# Designing a minibinder against a bacterial MerR family regulator

The starting design is a helical minibinder of 65 residues that rests its first and third helices on the target, a bacterial MerR family transcriptional regulator. Structures and outcomes alike are computed rather than measured, with a model's rating of the interface standing in for binding.

Target: MAKGQSDRLFCQFPKRPDTTPLYTIGVVSRMLNIHPQTLRMYERLGLVKPARTEGNTRLYSEADVERIRRIQFLTKELGVNLAGVEVIFDLLEKIEQMQRQMREEMERRTKEMEEEIRRLRRLLGKVVRG

Starting design: SSEKAEKLLAFVIREIGDPETYPYAKKALDIYLRNNPSDGGDSDDTFLAAVILLIAILEALRRRQ

The predicted pose of the binder on its target:
Amino acid sequence: MAKGQSDRLFCQFPKRPDTTPLYTIGVVSRMLNIHPQTLRMYERLGLVKPARTEGNTRLYSEADVERIRRIQFLTKELGVNLAGVEVIFDLLEKIEQMQRQMREEMERRTKEMEEEIRRLRRLLGKVVRG
Amino acid sequence: SSEKAEKLLAFVIREIGDPETYPYAKKALDIYLRNNPSDGGDSDDTFLAAVILLIAILEALRRRQ
């Protein structure tokens, strides 16, 4: 059952979760085996911000569900209180922002390198044929 | 080495998700274990280990810029 769990962590990194509002609080409560009161507390503390319908009903997205999974893991498995969860989330956000900036810079440099290589190949083709 | 330290490492690897960050996670865990030989079972030790680990990763990424 646990075979390849580390491979899954390394080889199948999660994509950016979808923010489309999909699930009512009752659905999320059943999906994650978490009491609705706890979900309301997370919102009250600013840890999760689900969308609202015109009737003021909470709708959670896949991104919201994943964030709740992280809160539950930190609190239940690691014993971190909710103030500590907020600090950890802030640090994770900073790391993600820095990783994104580095990826965007690498992409830009790669595209510039590819264009220069194409320019040089065209020049080299003219010299060899000419 | 405590079960919580292993769970913390697994959490960080999943959340950071980039193989180039794994040496930073390993290094931060080694620092935690060196500073908490009693397996980090005390109340807030796991939170402190997580913060130290994430700050070390953030600092390593900053230096790569």
């Amino acid at each position: 059952m646990a075979k390849g769990q580390s491979d899954r962590l390394f080889c199948q990194f999660p994509k950016r979760p979808d923010t489309t509002p999909l699930y009512t609080i009752g659905v999320v409560s059943r999906m994650l085996n978490i009491h609705p009161q706890t979900l309301r507390m997370y919102e009250r503390l600013g840890l999760v911000k689900p969308a609202r319908t015109e009737g003021n009903t909470r709708l959670y997205s896949e991104a919201d569900v994943e964030r709740i999974r992280r809160i539950q893991f930190l609190t239940k498995e690691l014993g971190v209180n909710l103030a500590g969860v907020e600090v950890i989330f802030d640090l994770l956000e900073k790391i993600e922002q820095m990783q994104r900036q580095m990826r965007e810079e690498m992409e830009r440099r790669t595209k510039e390198m590819e264009e220069e290589i194409r320019r040089l190949r065209r020049l080299l083709g003219k010299v060899v044929r000419g | 080495s405590s079960e919580k330290a292993e769970k913390l490492l697994a959490f960080v690897i999943r959340e950071i998700g980039d193989p180039e960050t794994y040496p930073y996670a390993k290094k931060a865990l080694d620092i935690y274990l060196r500073n908490n030989p009693s397996d980090g079972g005390d109340s807030d030790d796991t939170f402190l280990a997580a913060v130290i680990l994430l700050i070390a990763i953030l600092e390593a990424l900053r230096r790569r810029q």

The binder's helix 1 lies against the target's F73, L74, L78 and L92, with salt bridges to E66, R70 and E77. Helix 3 follows a largely nonpolar strip of the target from L78 to M102. All replacements are in the binder, and each design is made from and compared with the current lead, initially the starting design.

## Design 1

What happens when P19L in helix 2 is combined with L54F and R64L in helix 3?

Prediction: The design ranks far worse. Originally P19 has no steady contact, L54 nestles among the target's I88, L91, L92 and I95, and R64 meets target M102. The model now cannot place the binder reliably. Phenylalanine may crowd position 54, but no replacement can be blamed individually.

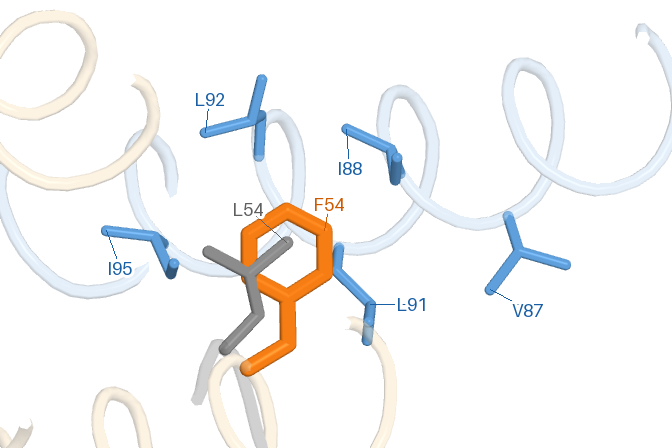
L54F near target I88, L91, L92 and I95, with the old side chain gray, the new one orange and target residues blue. In every panel, a dashed line is a polar contact in that particular model; the text goes by what most predictions agree on, which may be fewer bonds.

## Design 2

How does F11E, which puts an acid in helix 1, fare?

Prediction: Modelled affinity falls sharply, and no dependable pose emerges. The F11 ring lies against the target's F73, L74 and L92, a greasy patch that probably cannot compensate a charge for losing its surrounding water.

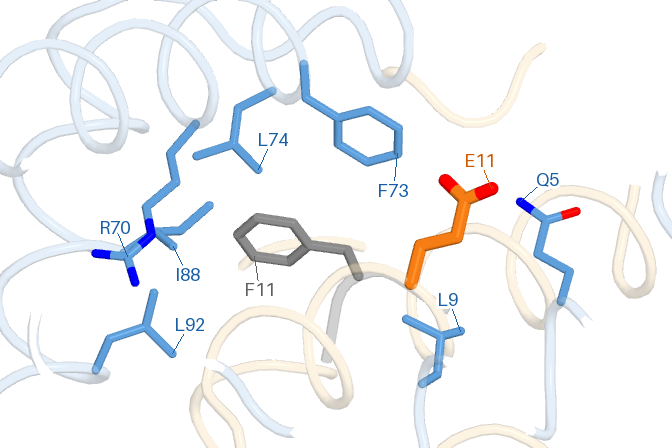
F11E laid onto the earlier pose, near target F73, L74 and L92.

## Design 3

What does I16V do by trimming one carbon from helix 1?

Prediction: It ranks better and becomes the current lead. Valine keeps isoleucine's contact with the target's I95, and its backbone gains a hydrogen bond to target Q99. The smaller side chain may let the backbone settle closer.

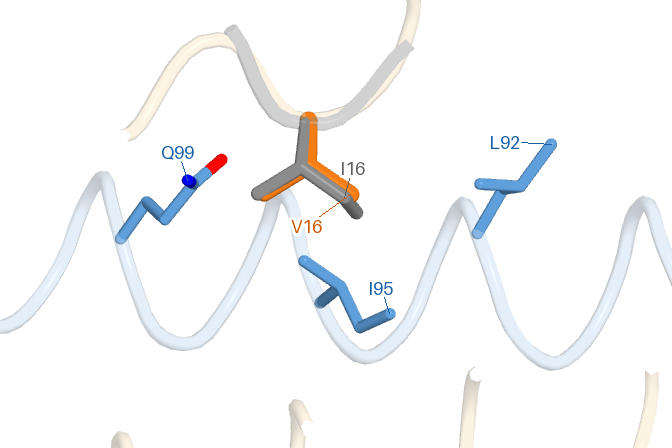
I16V near target L92, I95 and Q99.

## Design 4

What comes of K27Q in helix 2 together with S43G and T46I in helix 3?

Prediction: The combination is superior by the score, and all three replacements join the current lead. Position 27 has no steady contact either way. S43 rests on the target's G79, whereas glycine only grazes L78, G79 and V80. Position 46 still meets target L78, now with a wholly nonpolar side chain that plausibly suits leucine, though this design alone cannot assign credit.

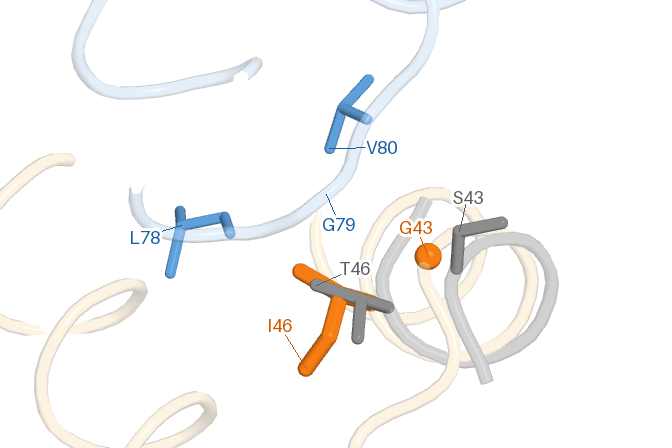
S43G and T46I near target L78, G79 and V80.

## Design 5

Does it matter which base helix 1 carries, as in K7R?

Prediction: The ranking is essentially unchanged, so K7 stays. Arginine preserves the salt bridge to the target's E77 and also leans on F73 and E77, while binder I46 picks up target V80. These extra contacts bring no evident advantage.

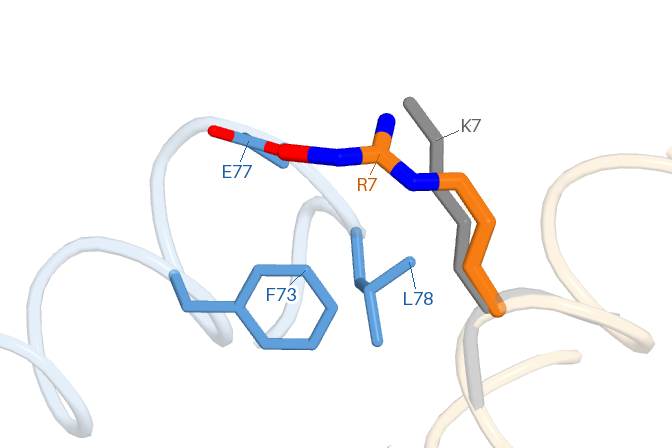
K7R near target F73, E77 and L78.

## Design 6

What follows when R14M removes a charge from helix 1?

Prediction: The binder is much less likely to bind, by the model. In the current lead, R14 only brushes the target's E66; methionine instead lies against target F10 and F13. Binder K7 gains target L78, while binder F47 loses target V80. Lost charge attraction or altered seating may contribute, but the contacts do not clearly explain so large a drop.

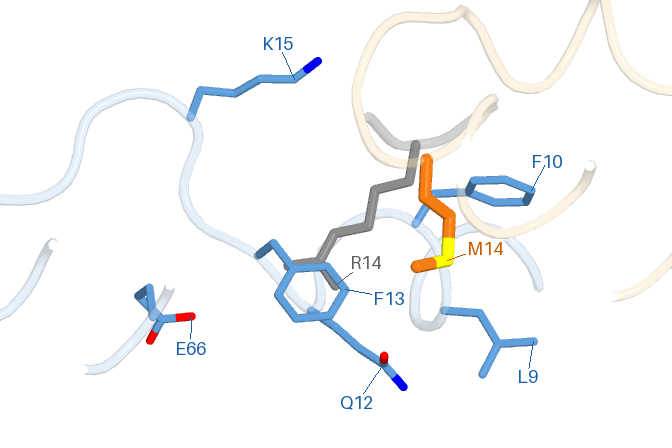
R14M near target F10, F13 and E66.

## Design 7

How does helix 3 respond to F47W, V51L and R62I?

Prediction: Computed affinity falls steeply. F47 covers the target's V80, G84, V87 and I88, but tryptophan misses I88. Position 51 moves from target L91 to V87, position 62 keeps M98, and binder L58 loses target K94. Added bulk may unsettle the helix, though the individual effects cannot be separated.

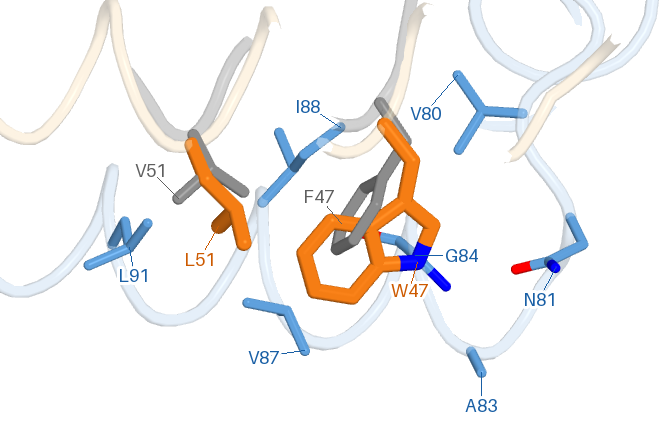
F47W and V51L near target V80, G84, V87, I88 and L91.

## Design 8

What if K7M makes position 7 in helix 1 nonpolar?

Prediction: The two designs rank about level, and lysine remains. The salt bridge to the target's E77 gives way to packing against F73, E77 and L78. Either the bridge contributes little or the new packing makes up for it.

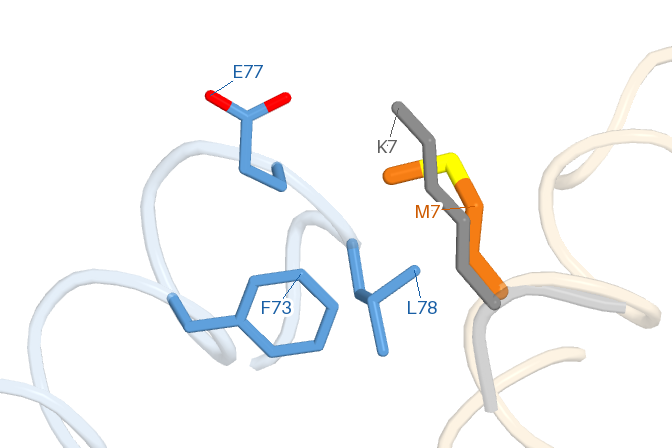
K7M near target F73, E77 and L78.

## Design 9

What is the effect of F47L, which removes a ring from helix 3?

Prediction: Modelled affinity holds steady, and F47 is retained. Leucine keeps the target's G84 and I88 while giving up V80 and V87. A smaller hydrophobic side chain apparently covers enough of this patch.

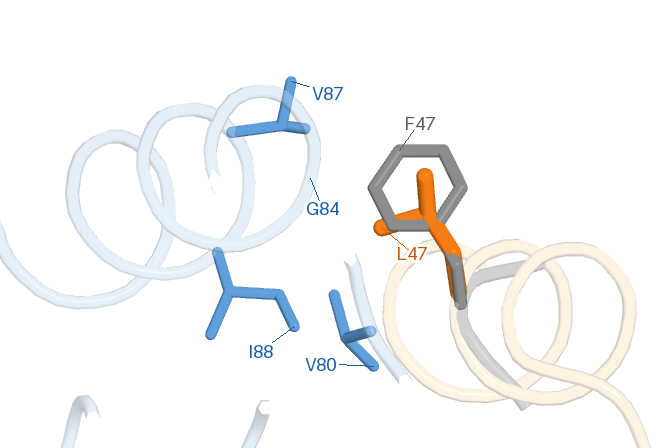
F47L near target V80, G84, V87 and I88.

## Design 10

How does a positive charge fare in helix 1 with F11K?

Prediction: It is far inferior by the score, with no trustworthy pose. In the current lead, F11 touches the target's R70, F73, L74 and L92. Lysine would bring a charge to a mostly nonpolar site beside an arginine. Since glutamate also fares badly, losing the ring may matter more than the sign of the charge.

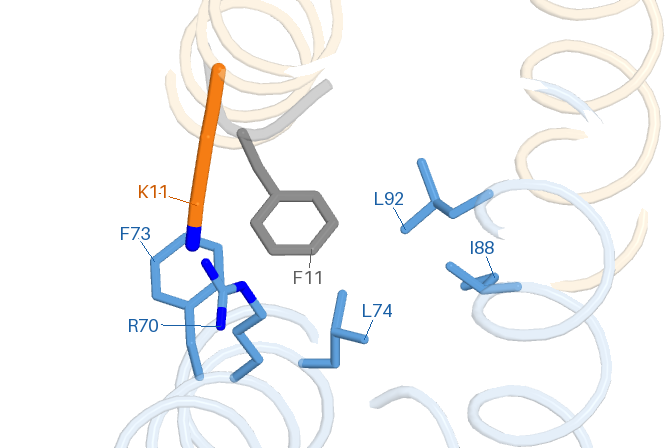
F11K laid onto the earlier pose, near target R70, F73, L74 and L92.

## Design 11

What happens when I46T restores the original threonine in helix 3?

Prediction: Computed affinity falls, so I46 stays. Both residues touch the target's L78, but threonine offers a hydroxyl and less nonpolar surface, probably a poorer match. This reversal suggests that T46I supplies at least part of the gain in design 4.

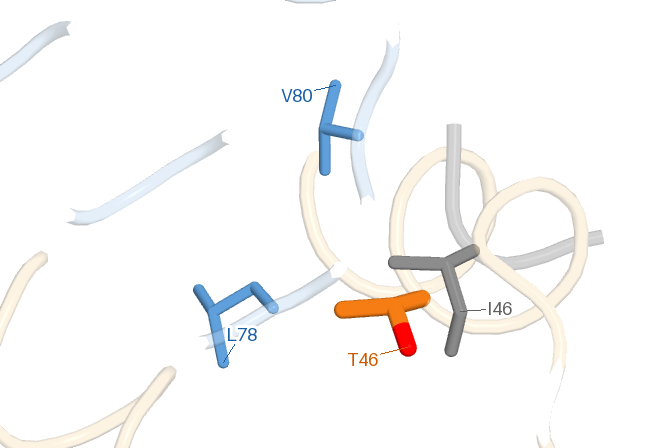
I46T near target L78 and V80.

## Design 12

What results from F11I in helix 1 with I46W and F47W in helix 3?

Prediction: This design ranks much worse, and its placement is uncertain. It alters three contact points at once: F11 by the target's F73 and L74, I46 on L78, and F47 over V80, G84, V87 and I88. Losing the ring at 11 could be enough, but adjacent tryptophans may also crowd the interface.

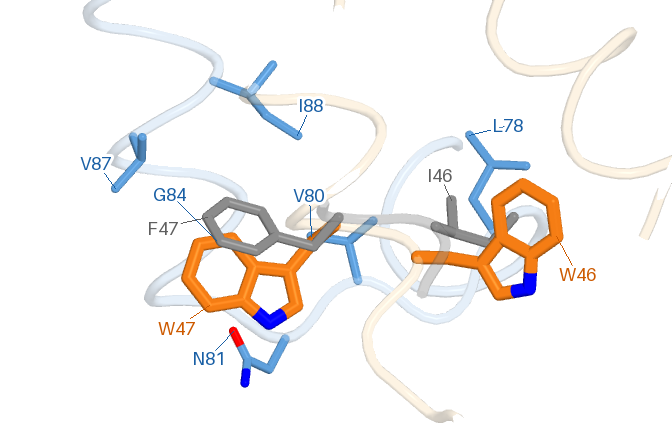
F47W and I46W near target L78, V80, G84, V87 and I88.

## Design 13

What does G43V do by adding a branched side chain to helix 3?

Prediction: Binding becomes far less likely, by the model. Glycine skims the target's L78, G79 and V80, whereas valine presses on G79. Serine also touches G79 in earlier designs, so the trouble is probably valine's bulk or backbone preferences rather than the contact itself.

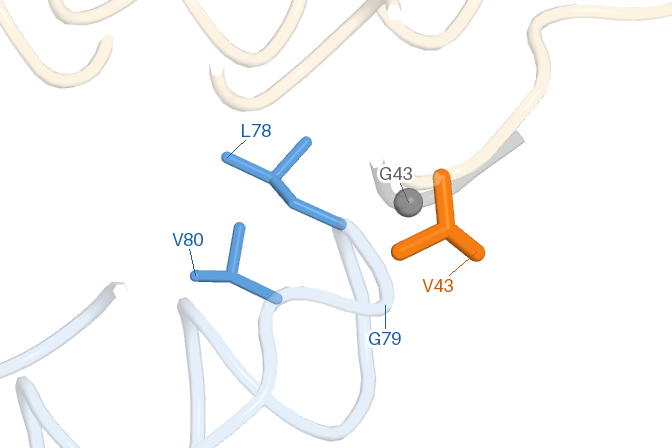
G43V near target L78, G79 and V80.

## Design 14

How does F11V, a small nonpolar replacement in helix 1, compare?

Prediction: Modelled affinity falls a long way, and no convincing pose is found. Valine is probably too short to span the target's R70, F73, L74 and L92 as phenylalanine does. With the charged variants, this suggests that the site needs size and shape as well as hydrophobicity.

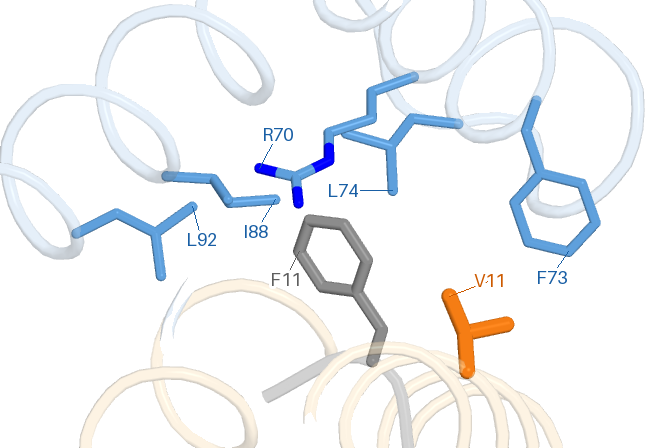
F11V near target R70, F73, L74 and L92.

## Design 15

Where do I46M, F47Y and R62S, all in helix 3, leave the design?

Prediction: It is comparable by the score, and the current lead stands. Methionine keeps the target's L78 and serine keeps M98, while tyrosine retains V80, G84 and V87 but loses I88. These positions appear adaptable, although opposing effects could cancel. Losing I88 here also cautions against blaming that contact alone for design 7.

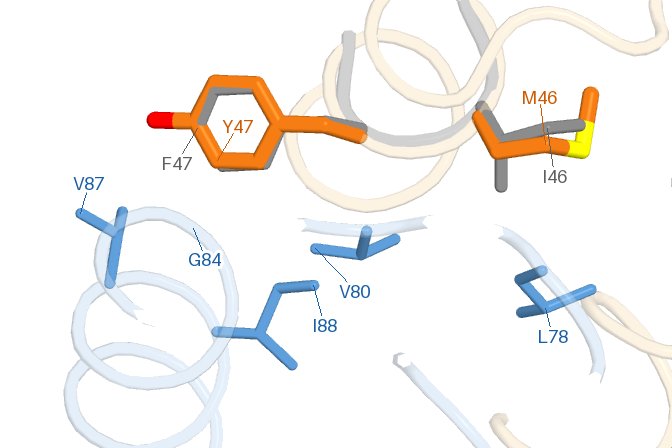
F47Y and I46M near target L78, V80, G84, V87 and I88.

## Design 16

What happens when E15V swaps an acid in helix 1 for a nonpolar residue?

Prediction: The variant ranks far worse. E15 lies against the target's R70 and L92 and forms a salt bridge with R70. Valine touches both but cannot make the bridge, and the pose shifts. The charge pair may help hold helix 1 in position.

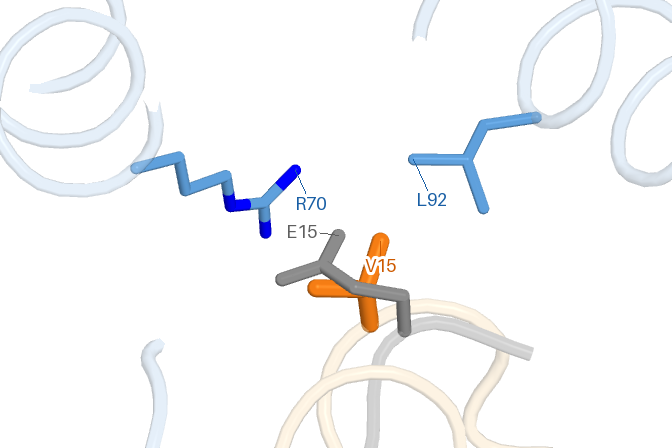
E15V near target R70 and L92.

## Design 17

And what about E15S, a small polar residue at the same position?

Prediction: Computed affinity falls heavily, and the model settles on no reliable pose. Serine lacks the charge and reach that glutamate offers the target's R70. Taken with valine, this points to the salt bridge as the likely requirement.

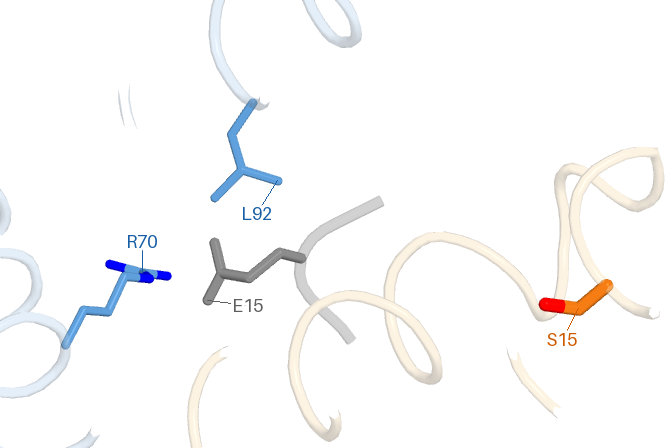
E15S laid onto the earlier pose, near target R70 and L92.

## Design 18

What does K26R, an exchange of bases in helix 2, bring?

Prediction: Modelled affinity rises, making this the current lead. Neither side chain steadily touches the target, and binder F11 even loses its contact with target L92. The contacts do not explain the gain; an effect on the binder's own fold is one possibility.

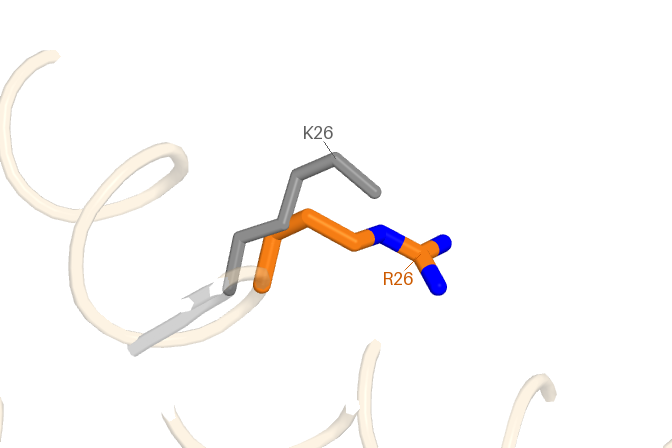
K26R, with no target residue close enough to be drawn.

## Design 19

How does shortening a helix 1 side chain with L8V turn out?

Prediction: The design is greatly inferior by the score. Valine still touches the target's L78, but binder K4 loses its own contact there. Valine's shorter reach and weaker helix preference may loosen this end of the helix.

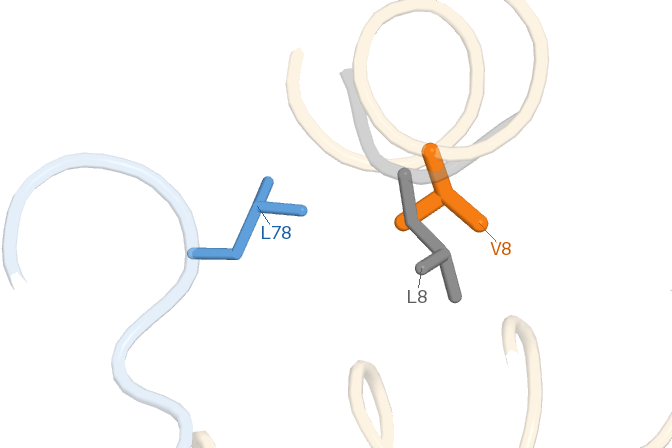
L8V near target L78.

## What does this target want from a binder?

The best overall is design 18, which carries I16V, K26R, K27Q, S43G and T46I. It ranks far better than the starting design, and its interface is predicted with confidence.

Final design: SSEKAEKLLAFVIREVGDPETYPYARQALDIYLRNNPSDGGDGDDIFLAAVILLIAILEALRRRQ

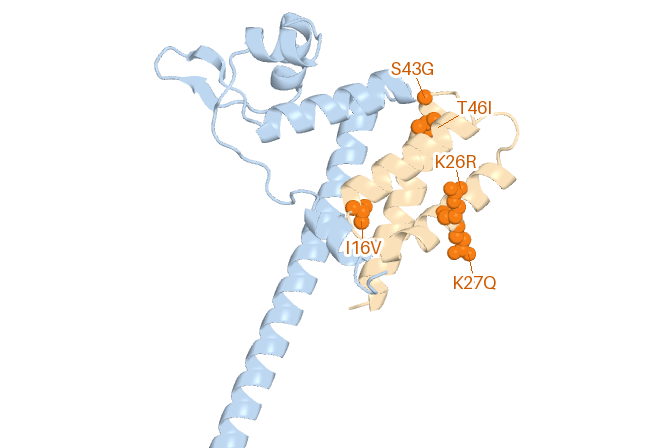
The final complex, with the target pale blue, the binder pale orange and side chains that differ from the start as orange spheres.

On helix 1, the predictions favor phenylalanine at 11 against the target's F73 and L74, glutamate at 15 paired with target R70, and leucine at 8 on target L78. They also favor valine at 16 beside target I95 and Q99, and arginine over methionine at 14. Position 7 accepts lysine, arginine or methionine.

On helix 3, they favor a tiny residue at 43 and a nonpolar one at 46, beside the target's L78 and G79. Position 47 accepts phenylalanine or leucine. Binder A50, V51, L54, I57, L58 and L61 cover the target's strip from I88 to M102, though none is tested alone. Away from the interface, R26 is preferred for unclear reasons.

The predictions argue against charged or small residues at 11, losing the acid at 15, shortening 8 and adding bulk at 43. Tryptophan at 47 also warrants caution, though it appears only alongside other replacements.